Biochemist: The target is an ABM domain-containing protein from Nocardioides: MYQSAGGTVDDQAHDRTDDGDNDDTVATDASGVLYARTWRLQVDAAPDREAIDMMLDLLLPEVAALPGYRGATMLMDRGSHELCATVYWASLEELEASRTRETNAATGAFVIAAGNRMVTGVHDVVFNVPAPAMANRSLGRD

The starting design is a 68-residue minibinder: SFKRIRRLLLEYLQRLGERVKDPEKKAKVDAGIEDIKADVLEAEASEEDEEISPDFFQKVEKVVKLAR

Predicted structure:
């Protein structure tokens, strides 16, 4: 089936990631390979709290429920107030399948922020190193 | 769902409009909100969950800018 492909170098003949973690436990075998779509929103003024809360509401019920979702961040530049939202996905296929829903949510966020310009991009996540405390919930019991 | 994104945007605009004090500005904002509400209700009545049109977002943007 493969082989002869125009593989420029013969490293491991297999570049397929084995997706065989099909056990029914917590099936989020974090393969460590992530992909991301970014949204950079140029705004004239920092959004107020209500606008920020609405941006979250647009993300969580409509994007985060899609297959392959692996998290999101929203950053605001302290000087320019530019917003950068990043949504993480487990595979390029899932990232592309989510494109329309993610675009509509991001456009909603853009218009409520009264943005001037929105730029999007797709990325390989080169690395993502969470802080150790993320594995420990600081609340008591759960 | 795209229907819920529309509904969330409408609810935001309604809260924004409640804070508008200037009577002339409020009349324009309220009219825009009513137009958007009609679109939301039409989409909710449809069996399909259609992608949101650019026209819808332009209407939302106009109301946000008027209300500020």
């Amino acid at each position: 089936m493969y082989q002869s492909a125009g593989g420029t170098v013969d490293d491991q003949a297999h570049d397929r990631t084995d997706d065989g973690d099909n056990d029914d436990t917590v099936a989020t075998d974090a393969s460590g390979v992530l992909y991301a779509r970014t949204w950079r929103l140029q705004v004239d003024a920092a959004p107020d709290r209500e606008a920020i809360d609405m941006m979250l509401d647009l993300l969580l019920p409509e994007v985060a429920a899609l297959p392959g979702y692996r998290g999101a961040t929203m950053l605001m530049d302290r000087g320019s107030h530019e917003l950068c939202a990043t949504v993480y996905w487990a595979s390029l296929e899932e990232l592309e399948a989510s494109r329309t829903r993610e675009t509509n949510a991001a456009t909603g966020a853009f218009v409520i922020a009264a943005g001037n310009r929105m730029v999007t991009g797709v990325h390989d996540v080169v690395f993502n190193v969470p802080a150790p405390a993320m594995a420990n919930r600081s609340l008591g019991r759960d | 769902s795209f229907k819920r994104i529309r509904r969330l945007l409408l609810e935001y605009l309604q809260r924004l409009g409640e804070r508008v004090k200037d009577p002339e500005k409020k009349a324009k904002v309220d009219a825009g909100i009513e137009d958007i509400k009609a679109d939301v209700l039409e989409a909710e009545a449809s069996e399909e969950d259609e992608e949101i049109s650019p026209d819808f977002f332009q209407k939302v943007e106009k109301v946000v800018k008027l209300a500020r």

Where do they meet?

Structural biologist: Along two helical stretches of the target, Glu50 to Glu62 and Thr100 to Ala113, which present hydrophobic side chains, small residues and acidic edges. The binder approaches mainly with its first and third helices. Every structure and effect here is computed, and none has been confirmed by experiment.

Biochemist: Binder Arg19 forms a salt bridge with target Glu50, and binder Ile52 rests on target Asn104, hydrogen-bonding through its own backbone. What do Arg19 to Glu and Ile52 to Thr do to the interaction?

Structural biologist: They are predicted to loosen it greatly, leaving no reliable pose. Charge repulsion from Glu50 is plausible, but the replacements cannot be separated. The start remains the baseline.

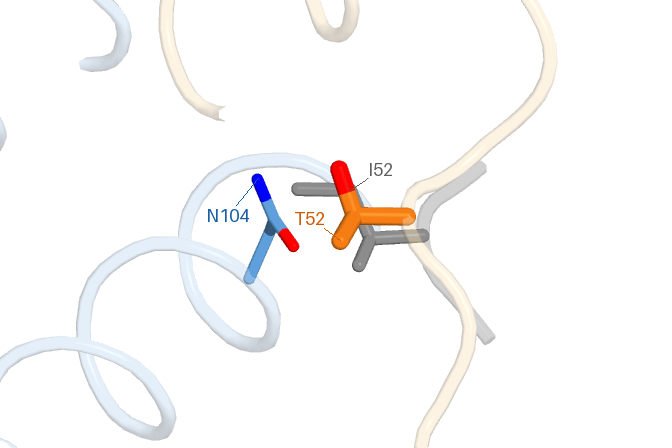
Ile52 to Thr beside target Asn104, with the old side chain gray, the new one orange and target residues blue. The close-ups each come from a single predicted structure, whose polar contacts are dashed; the description keeps to bonds found in a majority of the models.

Biochemist: Binder Phe57 lies against target Asn104, Thr107, Gly108 and Val111. Does Phe57 to Tyr favour binding?

Structural biologist: It strongly disfavours predicted binding. Tyrosine hydrogen-bonds to the Asn104 backbone, but binder Ile5 loses target Ala105 and binder Leu9 loses Gly108. Accommodating the hydroxyl may disturb the neighbouring packing.

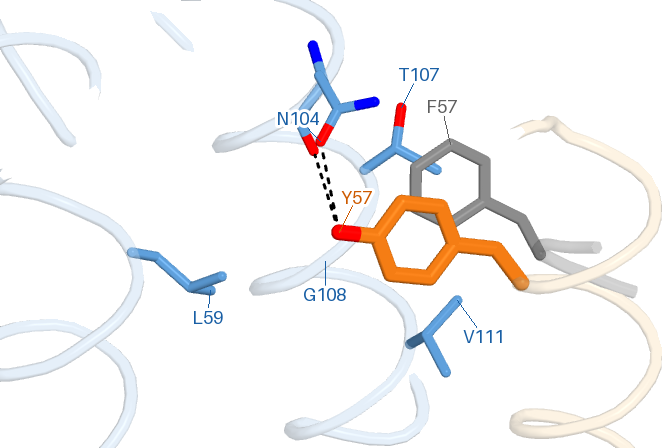
Phe57 to Tyr with target Asn104, Thr107, Gly108 and Val111.

Biochemist: Binder Ile5 touches target Glu62, Asn104 and Ala105, while binder Glu51 touches Thr100. Are Ile5 to His and Glu51 to Asn likely to make it stickier?

Structural biologist: No, it is predicted to be about unchanged, so the baseline stays. Histidine hydrogen-bonds to the backbones of target Leu58 and Asn104, while Asn51 only grazes the target. Gains and losses may cancel.

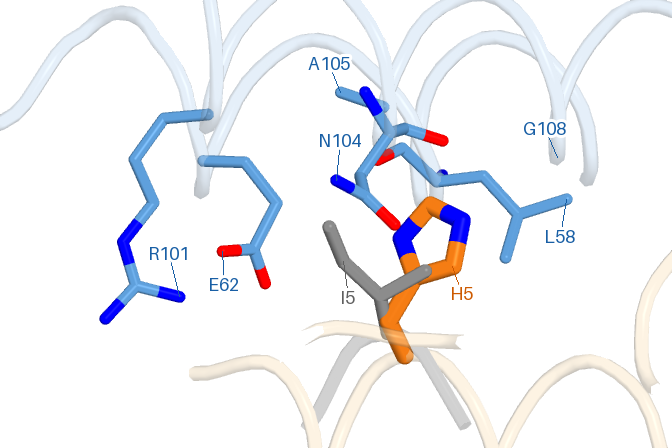
Ile5 to His near target Leu58, Glu62, Asn104 and Ala105.

Biochemist: Binder Ser1 makes a backbone hydrogen bond to target Glu62. Will Ser1 to Ala, plus Arg19 to Glu at the Glu50 salt bridge, strengthen engagement?

Structural biologist: No, modelled engagement is far weaker, with no dependable pose. Alanine could keep a backbone bond, so suspicion falls on the recurring charge reversal, though it is not isolated.

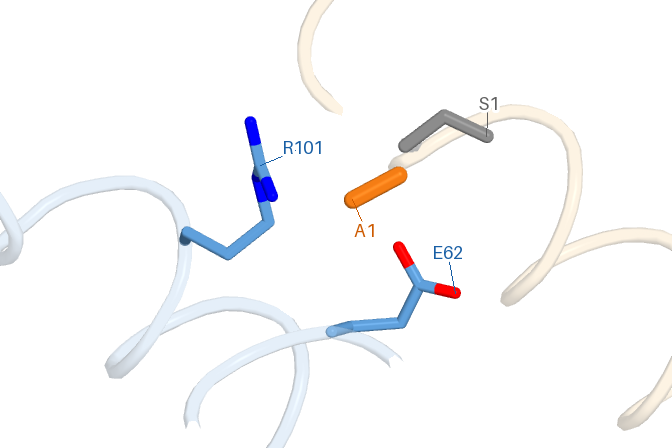
Ser1 to Ala, overlaid on the baseline pose, near target Glu62 and Arg101.

Biochemist: Do Ile5 to Arg, at the Glu62, Asn104 and Ala105 contact, and Glu61 to Ile, where the binder touches target Val111, reduce affinity?

Structural biologist: Yes, predicted affinity falls sharply. Ile61 keeps Val111 and Arg5 bonds to the target's Leu58 backbone, but the binder shifts and its Phe2 leaves Thr100 and Arg101. Arginine may be too long for this space.

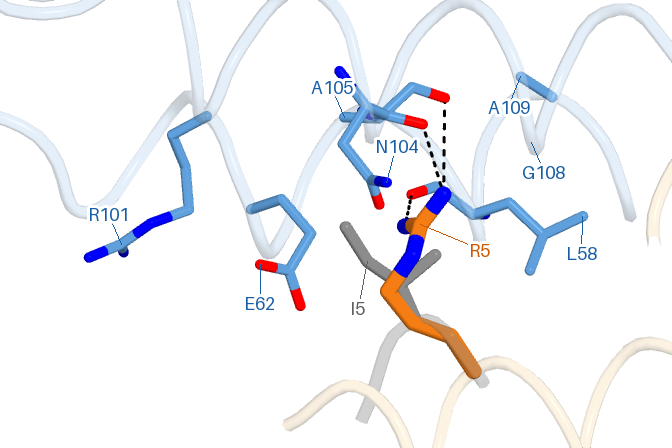
Ile5 to Arg among target Leu58, Glu62, Asn104 and Ala105.

Biochemist: Binder Tyr12 covers target Glu50, Met54 and Ile112. What does Tyr12 to Ile do?

Structural biologist: It loosens the modelled interaction. Isoleucine keeps Met54 and Ile112 and adds Leu58, but loses Glu50, and binder Phe57 slips off Val111. The ring probably spans this patch better.

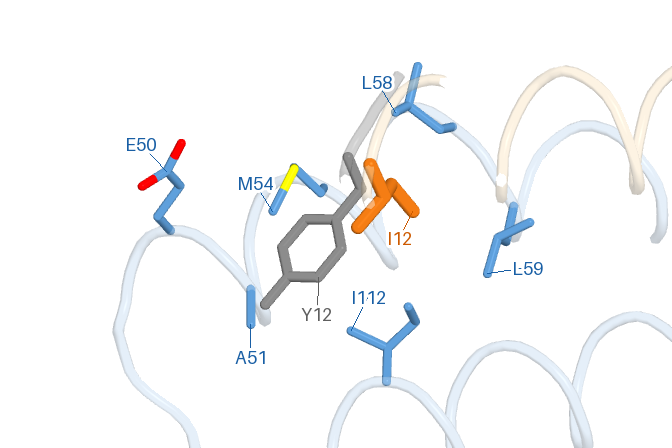
Tyr12 to Ile with target Glu50, Met54, Leu58 and Ile112.

Biochemist: Binder Arg15 also pairs with target Glu50. Is Arg15 to Glu favourable or unfavourable?

Structural biologist: Heavily unfavourable for predicted binding, and no convincing pose emerges. This reversal stands alone, and likely turns attraction to Glu50 into repulsion.

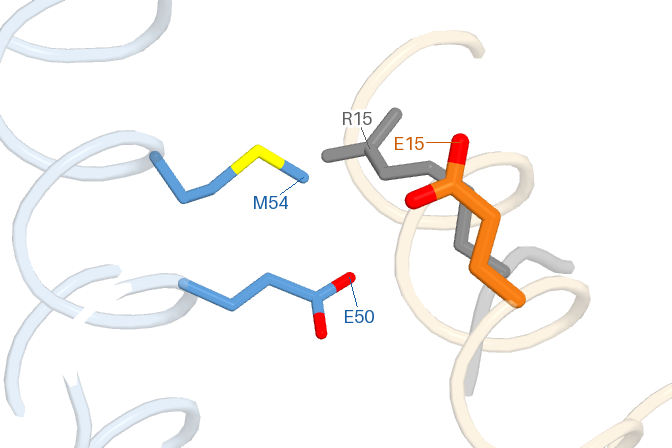
Arg15 to Glu near target Glu50 and Met54.

Biochemist: Binder Arg4 touches target Pro61 and forms a salt bridge with Glu62. Is the binder likely stickier with Arg4 to Lys and, next door, Ile5 to Tyr?

Structural biologist: No, it is expected to be less sticky. Lysine keeps only Pro61. Tyrosine bonds to the target backbone at Leu58, Asn104 and Ala105, but binder Ile52 loses Asn104. The bulky ring may crowd the interface, though either replacement could be responsible.

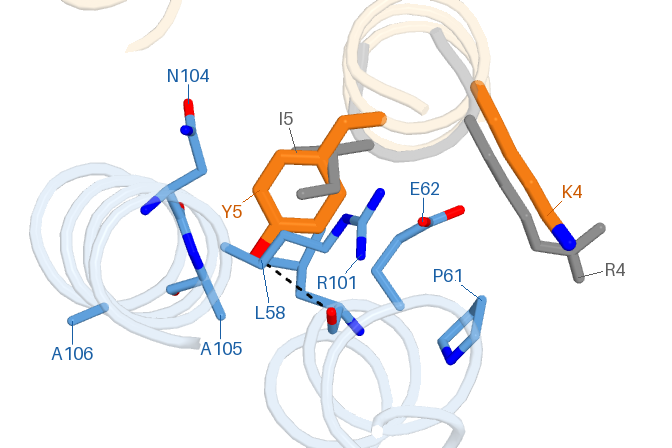
Ile5 to Tyr and Arg4 to Lys near target Leu58, Pro61, Glu62 and Asn104.

Biochemist: Binder Glu42 and Pro54, in the second and third helices, make no lasting target contact. Will Glu42 to Ala and Pro54 to Ser let it engage more strongly?

Structural biologist: Yes, more strongly in the prediction, and this design becomes the baseline. Neither new residue holds a contact, though binder Arg4 gains a bond to the target's Asp57 backbone. The effect may come through the binder's fold, with neither replacement separately credited.

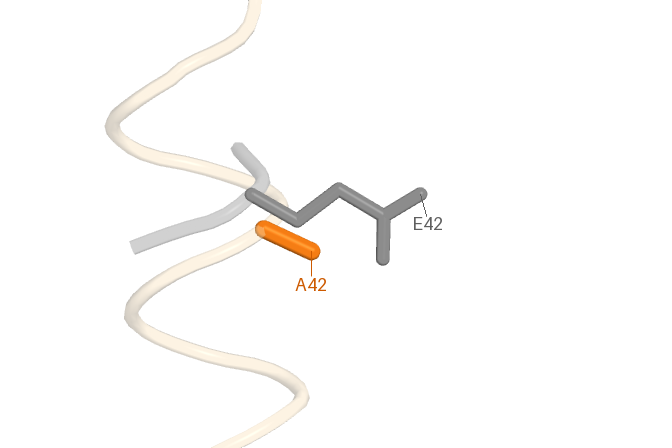
Glu42 to Ala, with no target residue close enough to draw.

Biochemist: Binder Arg4 now reaches target Asp57, Pro61 and Glu62, and Ile5 also touches Leu58. Do Arg4 to Leu and Ile5 to Lys lower affinity?

Structural biologist: Yes, computed affinity drops steeply. Leu4 loses steady contact. Lys5 takes over the Glu62 salt bridge but leaves Asn104 and Ala105, and binder Phe2 loses Arg101 and Asn104. Moving the charge apparently cannot make up for that packing.

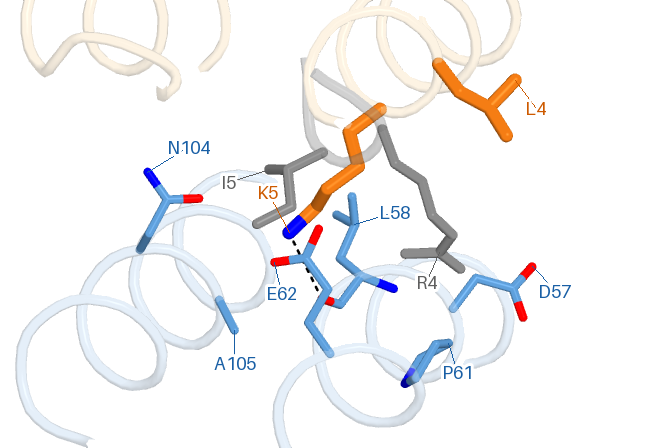
Ile5 to Lys and Arg4 to Leu near target Asp57, Leu58, Glu62 and Asn104.

Biochemist: Binder Gln58, in the third helix, has no steady target contact. What does Gln58 to Ser do to the interaction?

Structural biologist: Nothing notable; the predicted interaction holds and the baseline stays. Serine makes no stable contact either, which probably explains it.

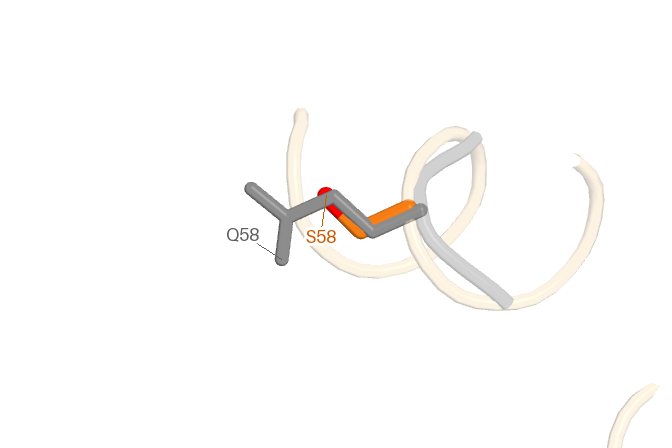
Gln58 to Ser, with no target residue within drawing range.

Biochemist: Binder Phe2 rests on target Thr100, Arg101 and Asn104, and binder Leu9 on Leu58 and Gly108. Do Phe2 to Leu and Leu9 to Val favour binding?

Structural biologist: They markedly disfavour modelled binding. Leu2 keeps only Asn104, and Val9 only Leu58. Both smaller side chains seem to leave surface uncovered.

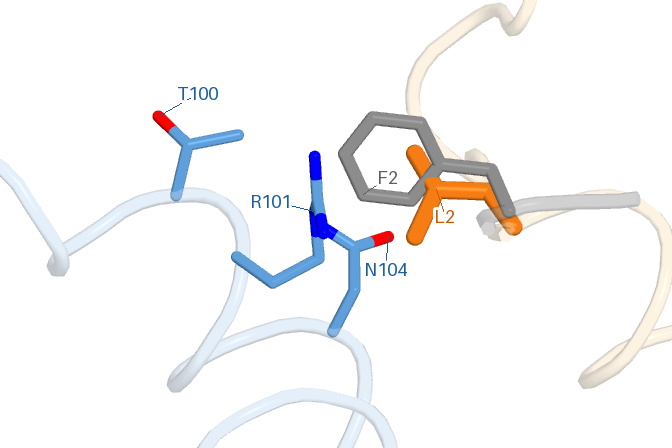
Phe2 to Leu beside target Thr100, Arg101 and Asn104.

Biochemist: Is Leu9 to Val alone, at that Leu58 and Gly108 contact, likely to make it stickier?

Structural biologist: No, it is predicted to be far less sticky, without a trustworthy pose. Valine is shorter and less suited to a helix, and probably cannot fill the space over Gly108. It could explain the previous result by itself, leaving Phe2's role uncertain.

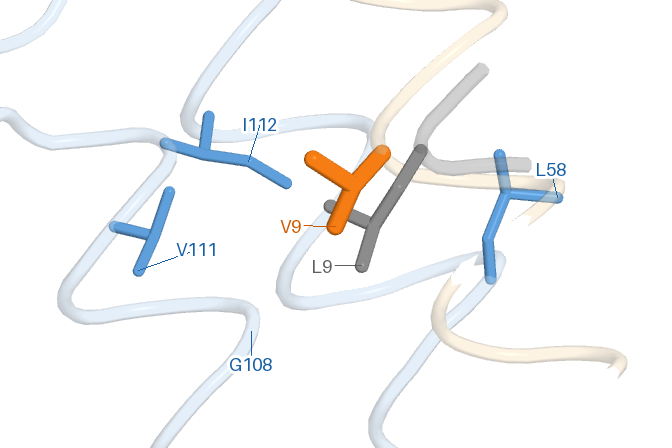
Leu9 to Val near target Leu58, Gly108, Val111 and Ile112.

Biochemist: Binder Arg6 sits in the first helix without persistent target contact. Will Arg6 to Gln strengthen engagement?

Structural biologist: Yes, computed engagement is stronger, and this becomes the baseline. Glutamine has no lasting contact either, so contacts do not explain the gain. It might ease repulsion within an arginine-rich helix.

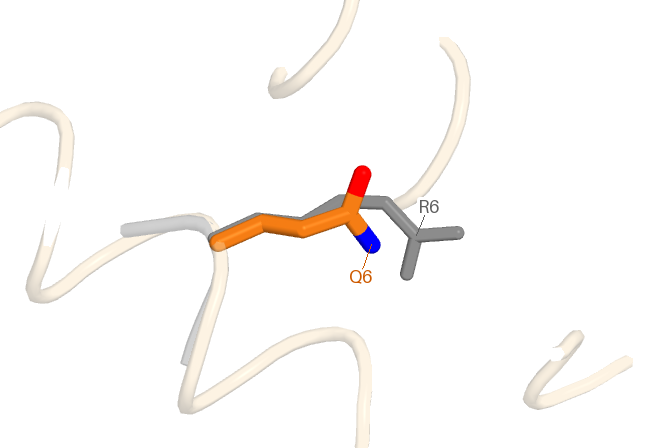
Arg6 to Gln, with no target residue near enough to show.

Biochemist: Do Arg4 to Lys, facing target Asp57, Pro61 and Glu62, and Arg19 to His, facing target Glu50, reduce affinity?

Structural biologist: Yes, predicted affinity decreases greatly. Lys4 keeps just the Glu62 salt bridge, His19 no longer holds Glu50, and binder Ile5 and Leu9 lose packing. Arginine's reach and charge may matter at either position.

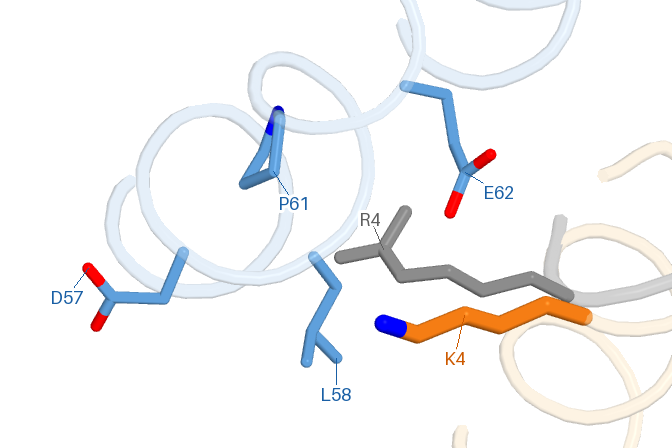
Arg4 to Lys with target Asp57, Leu58, Pro61 and Glu62.

Biochemist: What about Tyr12 to Asn, over target Glu50, Met54 and Ile112, together with Ile52 to His, against target Asn104?

Structural biologist: The modelled interaction loosens severely, and the binder finds no settled pose. Small, polar asparagine probably leaves Met54 and Ile112 exposed, though histidine may contribute.

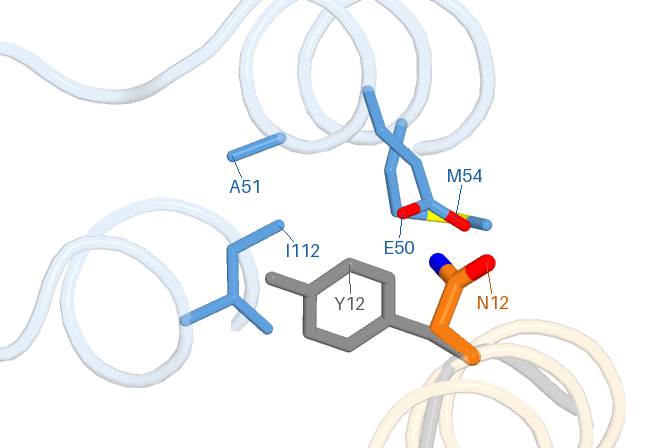
Tyr12 to Asn, overlaid on the baseline pose, near target Glu50, Met54 and Ile112.

Biochemist: Binder Ile5 nestles among target Leu58, Glu62, Asn104 and Ala105. Does Ile5 to Met favour binding?

Structural biologist: It disfavours predicted binding. Methionine keeps those contacts and adds Arg101, but binder Arg4 loses its Asp57 bond and Leu9 loses Gly108. The longer chain may nudge the helix out of place.

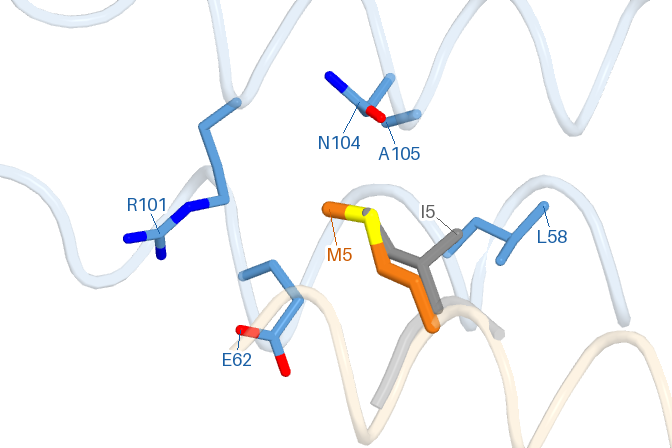
Ile5 to Met among target Leu58, Glu62, Arg101, Asn104 and Ala105.

Biochemist: Which design comes out best?

Structural biologist: The one carrying Glu42 to Ala, Pro54 to Ser and Arg6 to Gln, predicted to bind far better than the start, with a confidently modelled interface: SFKRIQRLLLEYLQRLGERVKDPEKKAKVDAGIEDIKADVLAAEASEEDEEISSDFFQKVEKVVKLAR

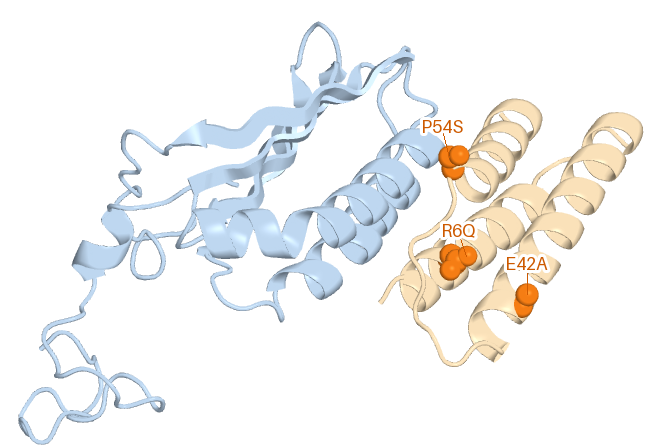
The final complex, with the target pale blue, the binder pale orange and side chains that differ from the start as orange spheres.

Biochemist: What does this target want from a binder?

Structural biologist: The predictions favour a closely fitted hydrophobic centre: binder Leu9 over target Leu58 and Gly108, Tyr12 across Met54 and Ile112, and Phe57, without a hydroxyl, against Thr107 to Val111. Compact Ile5 suits its space, although histidine is tolerated in one pairing.

At the edges they favour positive charge, with binder Arg15 facing target Glu50. Arg19 beside it, Arg4 at Glu62, and Phe2 and Ile52 at Asn104 also look worth keeping, though these change only in combinations.

They argue against acids facing Glu50, smaller side chains at binder positions 9 and 12, and extra hydrogen bonds that cost packing. The predicted gains all come from binder positions without steady target contact, with the contacting side chains left intact.